Target, a YcgL domain-containing protein from Gammaproteobacteria (NCTC12872_00483, possibly just one domain of it): MICAIYRSSKKEGMYLYIEKKEDFSSLPEELLNSFGKPQFAMLFNLKGEKQLRIASNDEVLNTIKQQGFYLQVPPLPENLLNSLK

Starting binder, a 69-residue minibinder: MSERARRLRVEAYRKKVQFYMAGMSLEEEMENPQGEGVLREKKERFKRTYREKMEAKRRFMEEMRREAQ

The binder's first helix supplies most of the starting interface. Its Arg6, Arg9, Val10 and Arg14 face a polar target helix spanning Asp58 to Gln67, and its Tyr13 reaches the target strand at Tyr70 and Leu71. Farther along, binder Phe19 and Tyr20, with Phe46 and Tyr50 from the second helix, cover hydrophobic target residues between Val73 and Leu84.

All structures and binding outcomes here are computed, and none has been measured. Each design is made from, and compared with, the best so far, called the incumbent.

## Design 1: Tyr50 to Phe

Binder Tyr50 rests against target Leu84. Does changing it to Phe reduce predicted affinity?

Result: No, predicted affinity seems steady, and the starting design remains the incumbent. Phe50 still meets Leu84, suggesting that the ring makes this contact without needing the hydroxyl.

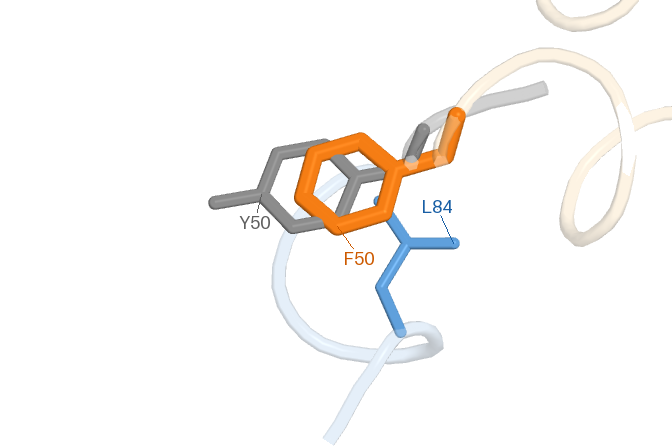
Tyr50 to Phe beside target Leu84, with the old side chain gray, the new one orange and target residues blue. The close-ups each come from a single predicted structure, whose polar contacts are dashed; the text counts only contacts that most of the models share.

## Design 2: Arg9 to Gln

Binder Arg9 forms a salt bridge with target Asp58 and lies against target Glu59. What effect does Gln here have?

Result: Predicted affinity increases, and Gln9 is carried forward. It keeps the Glu59 contact and trades the salt bridge for a hydrogen bond to target Asn62. The backbone of binder Arg6 also gains hydrogen bonds to target Asn62 and Gln66, so the shorter, neutral amide may let the helices settle together better.

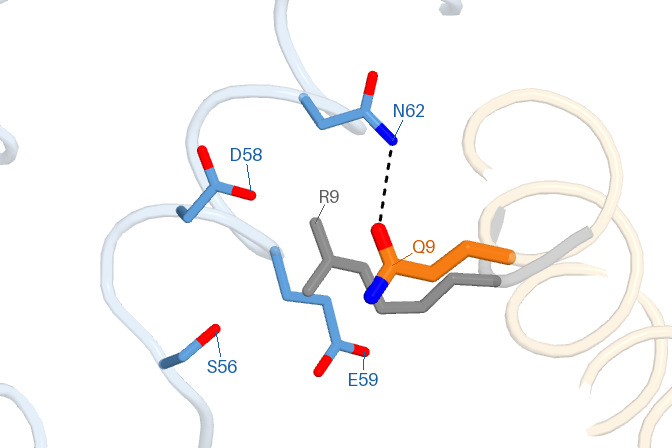
Arg9 to Gln, with target Ser56, Asp58, Glu59 and Asn62.

## Design 3: Gly23 to Met, Arg45 to Ile

Binder Gly23 grazes target Leu76 and Leu80, while Arg45, on the binder's second helix, forms a salt bridge with target Glu30. With Met23 and Ile45, is modelled binding tightened or loosened?

Result: Greatly loosened, by the look of the prediction, so neither is kept. Met23 reaches Leu76, but Ile45 finds no lasting partner, and binder Arg6 loses its hold on target Asp58 and Asn62. Lost charge pairing, added bulk at position 23, or both could be responsible.

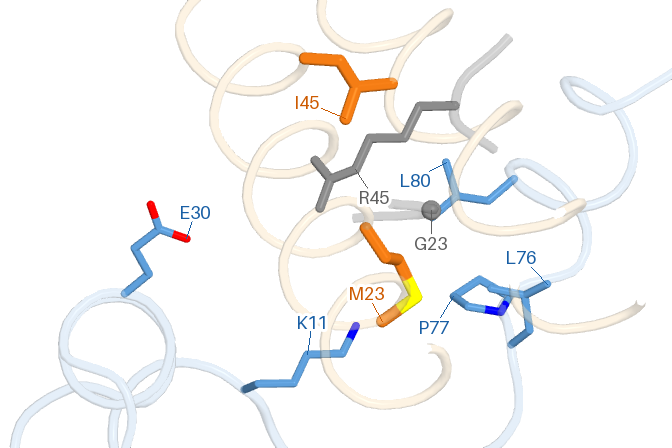
Gly23 to Met and Arg45 to Ile, with target Lys11, Glu30, Leu76, Pro77 and Leu80.

## Design 4: Arg6 to Met, Phe19 to Tyr

Binder Arg6 pairs with target Asp58 and bonds through its backbone to target Asn62 and Gln66. Binder Phe19 sits among target Leu76, Leu81 and Leu84. What do Met6 and Tyr19 do to the interaction?

Result: They loosen the predicted interaction, and the incumbent stands. Met6 only touches Asn62, and Tyr19 retains only Leu76. Methionine cannot form the salt bridge, and a hydroxyl may suit the leucine patch poorly, but the two effects cannot be separated.

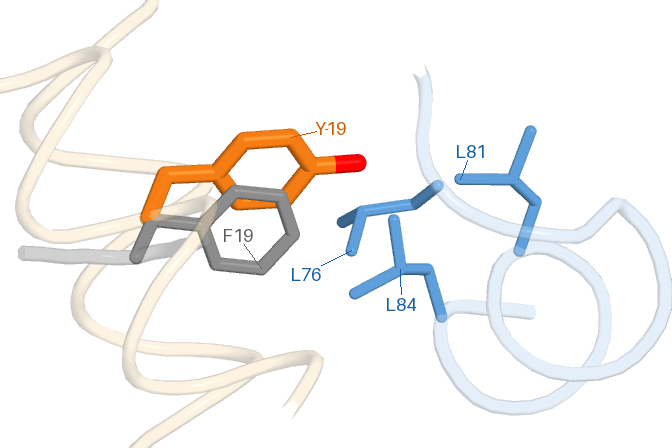
Phe19 to Tyr, with target Leu76, Leu81 and Leu84.

## Design 5: Tyr13 to Glu, Met24 to Leu

Binder Tyr13 contacts target Thr63, Tyr70 and Leu71 and hydrogen-bonds to the Leu71 backbone. Binder Met24 touches target Leu76. Is the interaction likely to be reinforced by Glu13 and Leu24?

Result: Yes, it is predicted to be greatly reinforced, and both substitutions join the incumbent. Leu24 lies against target Lys11, and binder Val17 gains contact with Leu71. Yet Glu13 keeps only the Tyr70 contact and sits near the like charge of target Glu59, while hydrogen bonds to target Gln66 and Gln67 also disappear. The contacts do not explain so large a gain, and neither substitution can be credited alone.

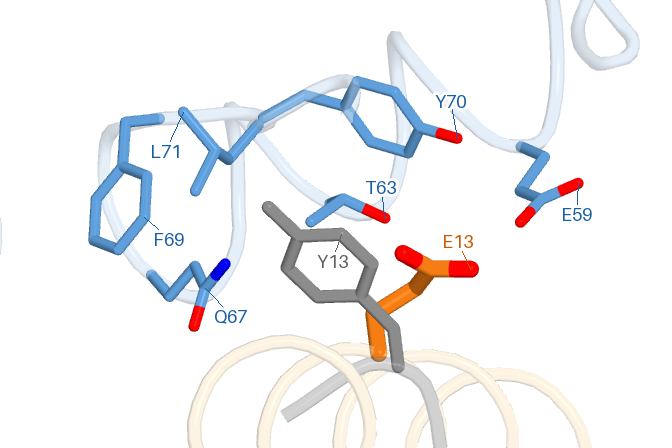
Tyr13 to Glu, with target Glu59, Thr63, Gln67, Phe69, Tyr70 and Leu71.

## Design 6: Gln9 to Leu, Tyr20 to Phe

Binder Gln9 touches target Glu59 and hydrogen-bonds to target Asn62. Binder Tyr20 nestles against target Met14, Val73, Pro74 and Leu76. Do Leu9 and Phe20 give a stronger predicted binder, a weaker one or no change?

Result: A weaker predicted binder, so both are dropped. Leu9 keeps Glu59 but cannot supply the hydrogen bond, Phe20 loses Leu76, and binder Arg6 loses its salt bridge to target Asp58. The thinner set of polar contacts is a plausible cause, though either substitution could contribute.

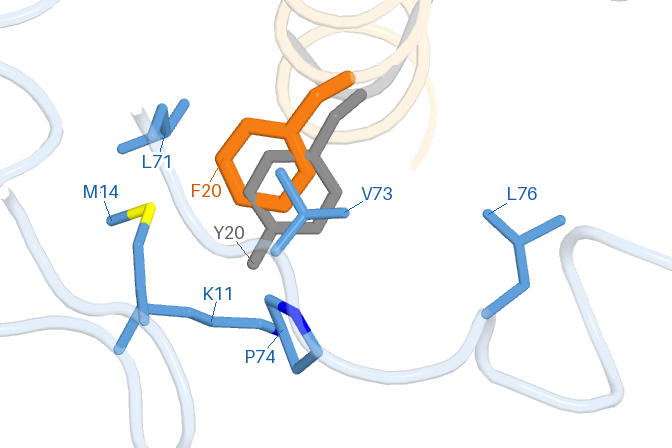
Tyr20 to Phe, with target Lys11, Met14, Leu71, Val73, Pro74 and Leu76.

## Design 7: Phe19 to His, Tyr20 to Met

Together, binder Phe19 and Tyr20 cover target Met14, Val73, Pro74, Leu76, Leu81 and Leu84. Does replacing them with His and Met, respectively, reduce predicted affinity?

Result: Yes, predicted affinity seems to fall sharply, and both original rings stay. The variant cannot be placed reliably on the target, so its contacts are unknown. A more polar ring and a flexible chain may together fit this hydrophobic surface poorly.

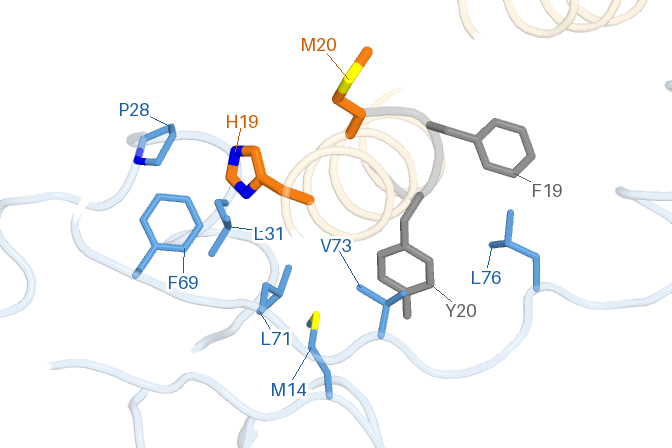
Phe19 to His and Tyr20 to Met, laid onto the earlier design's pose, with target Met14, Pro28, Leu31, Phe69, Leu71, Val73 and Leu76.

## Design 8: Val10 to Tyr

Binder Val10 fits against Asn62 and Gln66 on the target's polar helix. How does Tyr at this position affect computed affinity?

Result: Computed affinity decreases greatly, and Val10 stays. Tyr10 touches only Gln66, and binder Arg6 comes away from target Asp58 and Asn62. The ring is probably too bulky for the space between the helices.

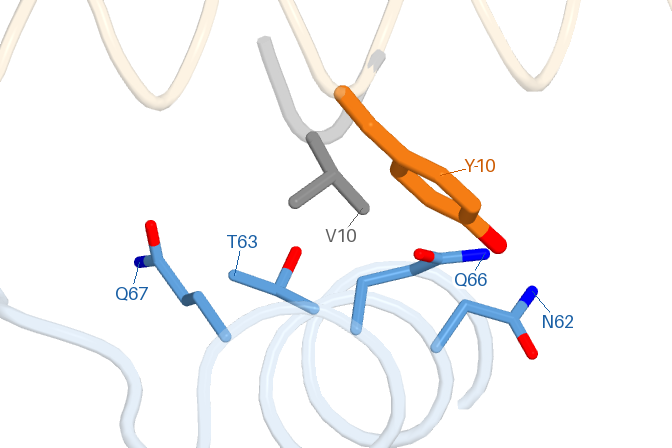
Val10 to Tyr, with target Asn62, Thr63, Gln66 and Gln67.

## Design 9: Arg6 to Leu, Met30 to Thr

Binder Arg6 holds target Asp58 and Asn62, and binder Met30, far along the same helix, leans on target Leu80. With Leu6 and Thr30, is modelled binding tightened or loosened?

Result: Much loosened, by the look of the model, and the incumbent stands. No trustworthy arrangement of the complex emerges. Removing a salt bridge at one end of the helix and shortening a hydrophobic side chain at the other could each contribute.

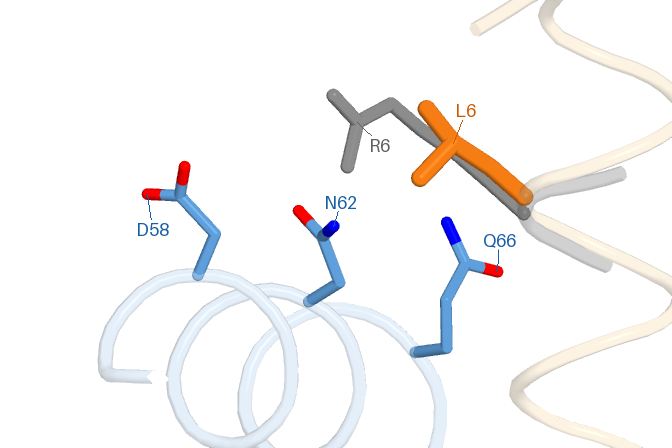
Arg6 to Leu, with target Asp58, Asn62 and Gln66.

## Design 10: Glu27 to Arg

Binder Glu27 only brushes target Lys11, Pro77 and Leu80. What does Arg here do to the interaction?

Result: It markedly loosens the predicted interaction, so Glu27 stays. Arg27 skims Pro77 and Leu80. Elsewhere, binder Met21 loses target Glu30 and Leu31, and binder Arg45 loses its salt bridge to Glu30. A positive charge near Lys11 may cause repulsion that shifts the binder.

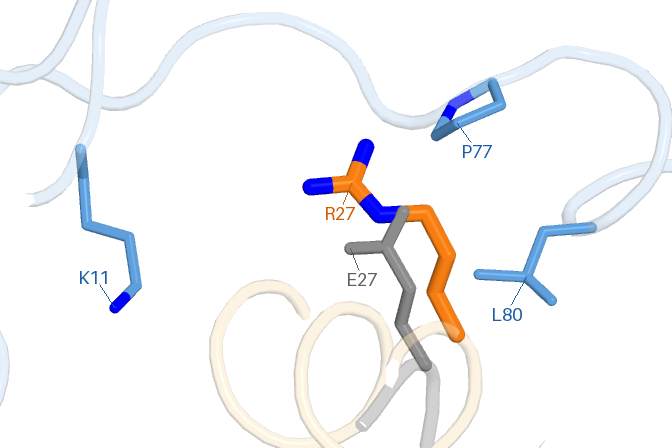
Glu27 to Arg, with target Lys11, Pro77 and Leu80.

## Design 11: Lys47 to Arg

Lys47, on the binder's second helix, makes glancing contact with target Ser83 and Leu84. Is the interaction likely to be reinforced by Arg here?

Result: No, it is predicted to be left as is, and Lys47 stays. Arg47 is just as marginal a partner for those residues, as might be expected when the charge is preserved at the interface's rim.

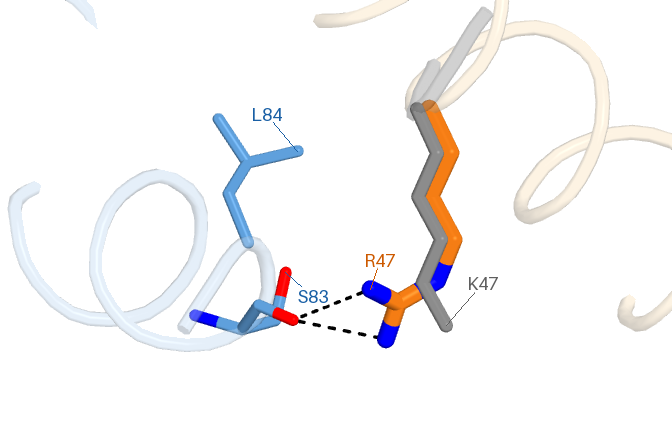
Lys47 to Arg, with target Ser83 and Leu84.

## Design 12: Val10 to Ser

Binder Val10 contacts target Asn62 and Gln66. Where does the prediction put Ser10: stronger binder, weaker binder or no change?

Result: Weaker binder, as modelled, and it is not kept. Ser10 retains Gln66 but no longer reaches Asn62. Taken with the tyrosine result, this suggests that the position needs a compact nonpolar group that fills the gap without widening it.

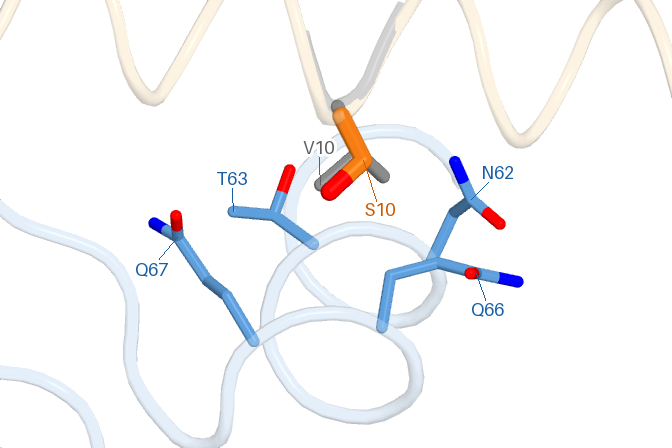
Val10 to Ser, with target Asn62, Thr63, Gln66 and Gln67.

## Design 13: Leu24 to Asp

Binder Leu24 rests on Lys11 in a target loop. Does changing it to Asp reduce predicted affinity?

Result: Yes, predicted affinity seems to drop steeply, and Leu24 stays. There is no dependable model of the contacts. Although an acid could pair with lysine, this position probably needs nonpolar packing, and stripping water from a short, charged side chain is costly.

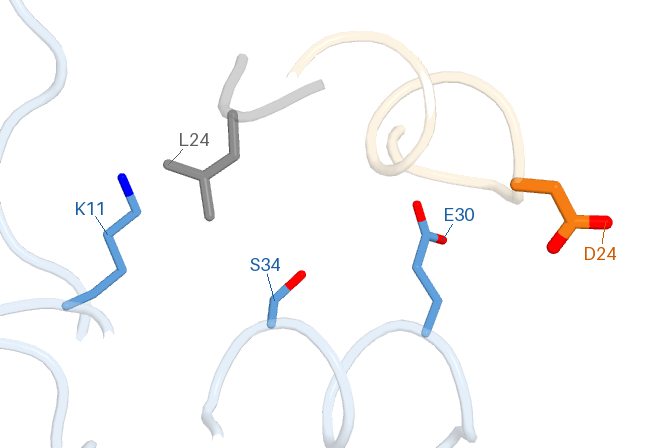
Leu24 to Asp, laid onto the earlier design's pose, with target Lys11, Glu30 and Ser34.

## Design 14: Gly23 to Thr

Binder Gly23 lies just within reach of target Leu76 and Leu80. What is the effect of Thr at this position?

Result: Predicted affinity decreases, so Gly23 stays. Thr23 meets Leu76 and some polar contacts appear elsewhere, but binder Phe19 loses target Leu81 and Leu84, and binder Phe46 loses Leu76. Glycine may leave room for close approach, which would also fit the earlier design containing Met23.

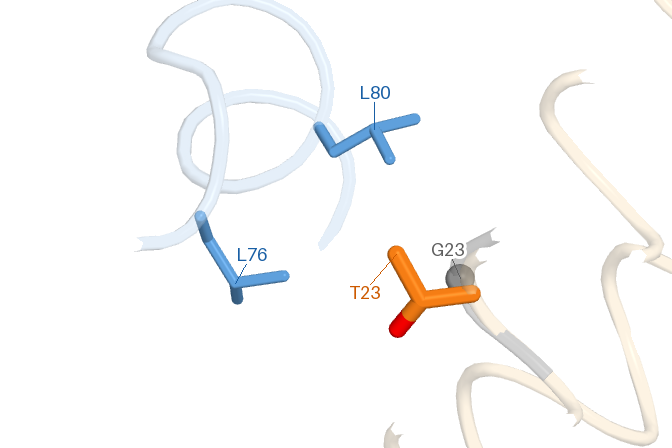
Gly23 to Thr, with target Leu76 and Leu80.

## Design 15: Glu13 to His

Binder Glu13 touches target Tyr70 and lies near the negative charge of target Glu59. With His13, is modelled binding tightened or loosened?

Result: Tightened, by the look of the prediction, and His13 enters the incumbent. It contacts target Thr63, Tyr70 and Leu71 and restores the hydrogen bond to the Leu71 backbone. Binder Val10 gains Thr63, and the backbone of binder Arg6 bonds to target Gln66 again. Relief of charge repulsion and a ring that can donate a hydrogen bond probably both help.

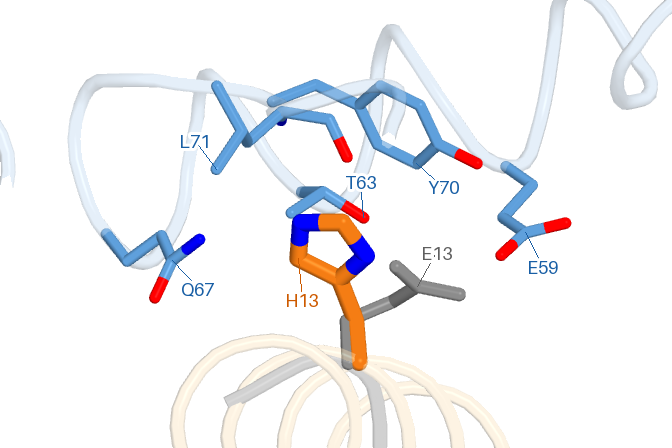
Glu13 to His, with target Glu59, Thr63, Gln67, Tyr70 and Leu71.

## Design 16: Tyr20 to Phe

Binder Tyr20 sits against target Met14, Val73, Pro74 and Leu76. What does Phe20, on its own, do to the interaction?

Result: Nothing notable; the predicted interaction holds, and the incumbent keeps Tyr20. Phe20 makes the same contacts and adds target Lys11, so the hydroxyl seems dispensable. This points toward Leu9 as the liability in design 6, although the residue at binder position 13 differs between the two.

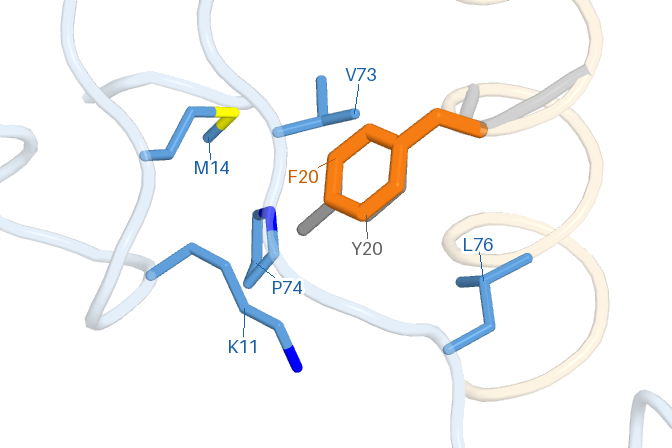
Tyr20 to Phe, with target Lys11, Met14, Val73, Pro74 and Leu76.

## Design 17: Glu27 to Phe

Binder Glu27 has only faint contact with target Lys11, Pro77 and Leu80. Is Phe here likely to reinforce the interaction?

Result: No, the modelled interaction is likely left as is, and Glu27 stays. Phe27 settles on Pro77 and binder Val17 gains target Leu31, without a net benefit. Since the acid can be spared, the loss with Arg27 more likely stems from the added positive charge.

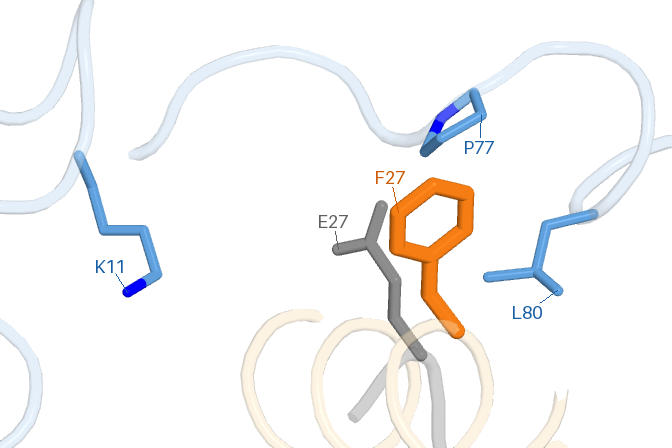
Glu27 to Phe, with target Lys11, Pro77 and Leu80.

## Design 18: His13 to Lys

Binder His13 lies against target Thr63, Tyr70 and Leu71 and bonds to the Leu71 backbone. Does Lys13 give a stronger predicted binder, a weaker one or no change?

Result: A weaker predicted binder, so His13 stays. Lys13 keeps Tyr70 and the backbone hydrogen bond but gives up the packing against Thr63 and Leu71. Hydrogen bonds from binder Arg6 to target Gln66 and from binder Gln9 to target Asn62 also vanish. A flexible donor apparently cannot replace the ring's shape.

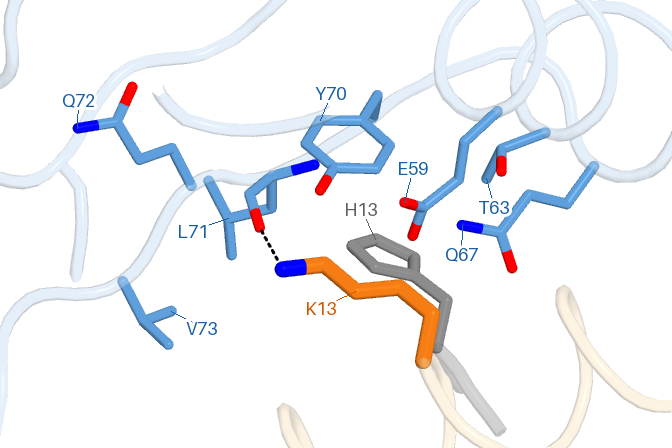
His13 to Lys, with target Glu59, Thr63, Gln67, Tyr70, Leu71, Gln72 and Val73.

## Which design is best overall?

Design 15 carries Arg9 to Gln, Tyr13 to His (by way of Glu) and Met24 to Leu. It is predicted to bind far better than the starting design, and its interface is modelled with confidence.

Final sequence: MSERARRLQVEAHRKKVQFYMAGLSLEEEMENPQGEGVLREKKERFKRTYREKMEAKRRFMEEMRREAQ

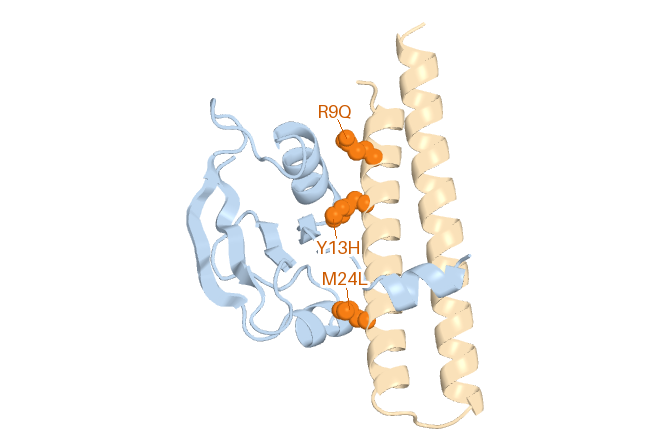
The whole final complex, with the target pale blue, the binder pale orange and the side chains that differ from the start as orange spheres.

## What does this target want from a binder?

Along the target's polar helix, the predictions favor binder Arg6 paired with target Asp58, a neutral amide at binder position 9 bonded to target Asn62, and a compact valine at position 10. At binder position 13 they favor histidine over glutamate or lysine, probably because it both packs against the target strand and bonds to its backbone. Histidine and tyrosine are never compared there in isolation.

On the hydrophobic surface, they favor keeping aromatic rings at binder positions 19 and 20, supported by Phe46 and Tyr50, with Phe serving about as well as Tyr at 20 and 50. They also favor retaining binder Gly23 and Leu24. The best model further includes binder Val17 on target Leu71, and binder Met21 and Arg45 around target Glu30, though none of these is tested alone.

The predictions argue against a bulky or small polar residue at binder position 10, added bulk at 23, an acid at 24 and a positive charge at 27. A new local contact is no guarantee of improvement, since it can come at the expense of contacts elsewhere along the helix.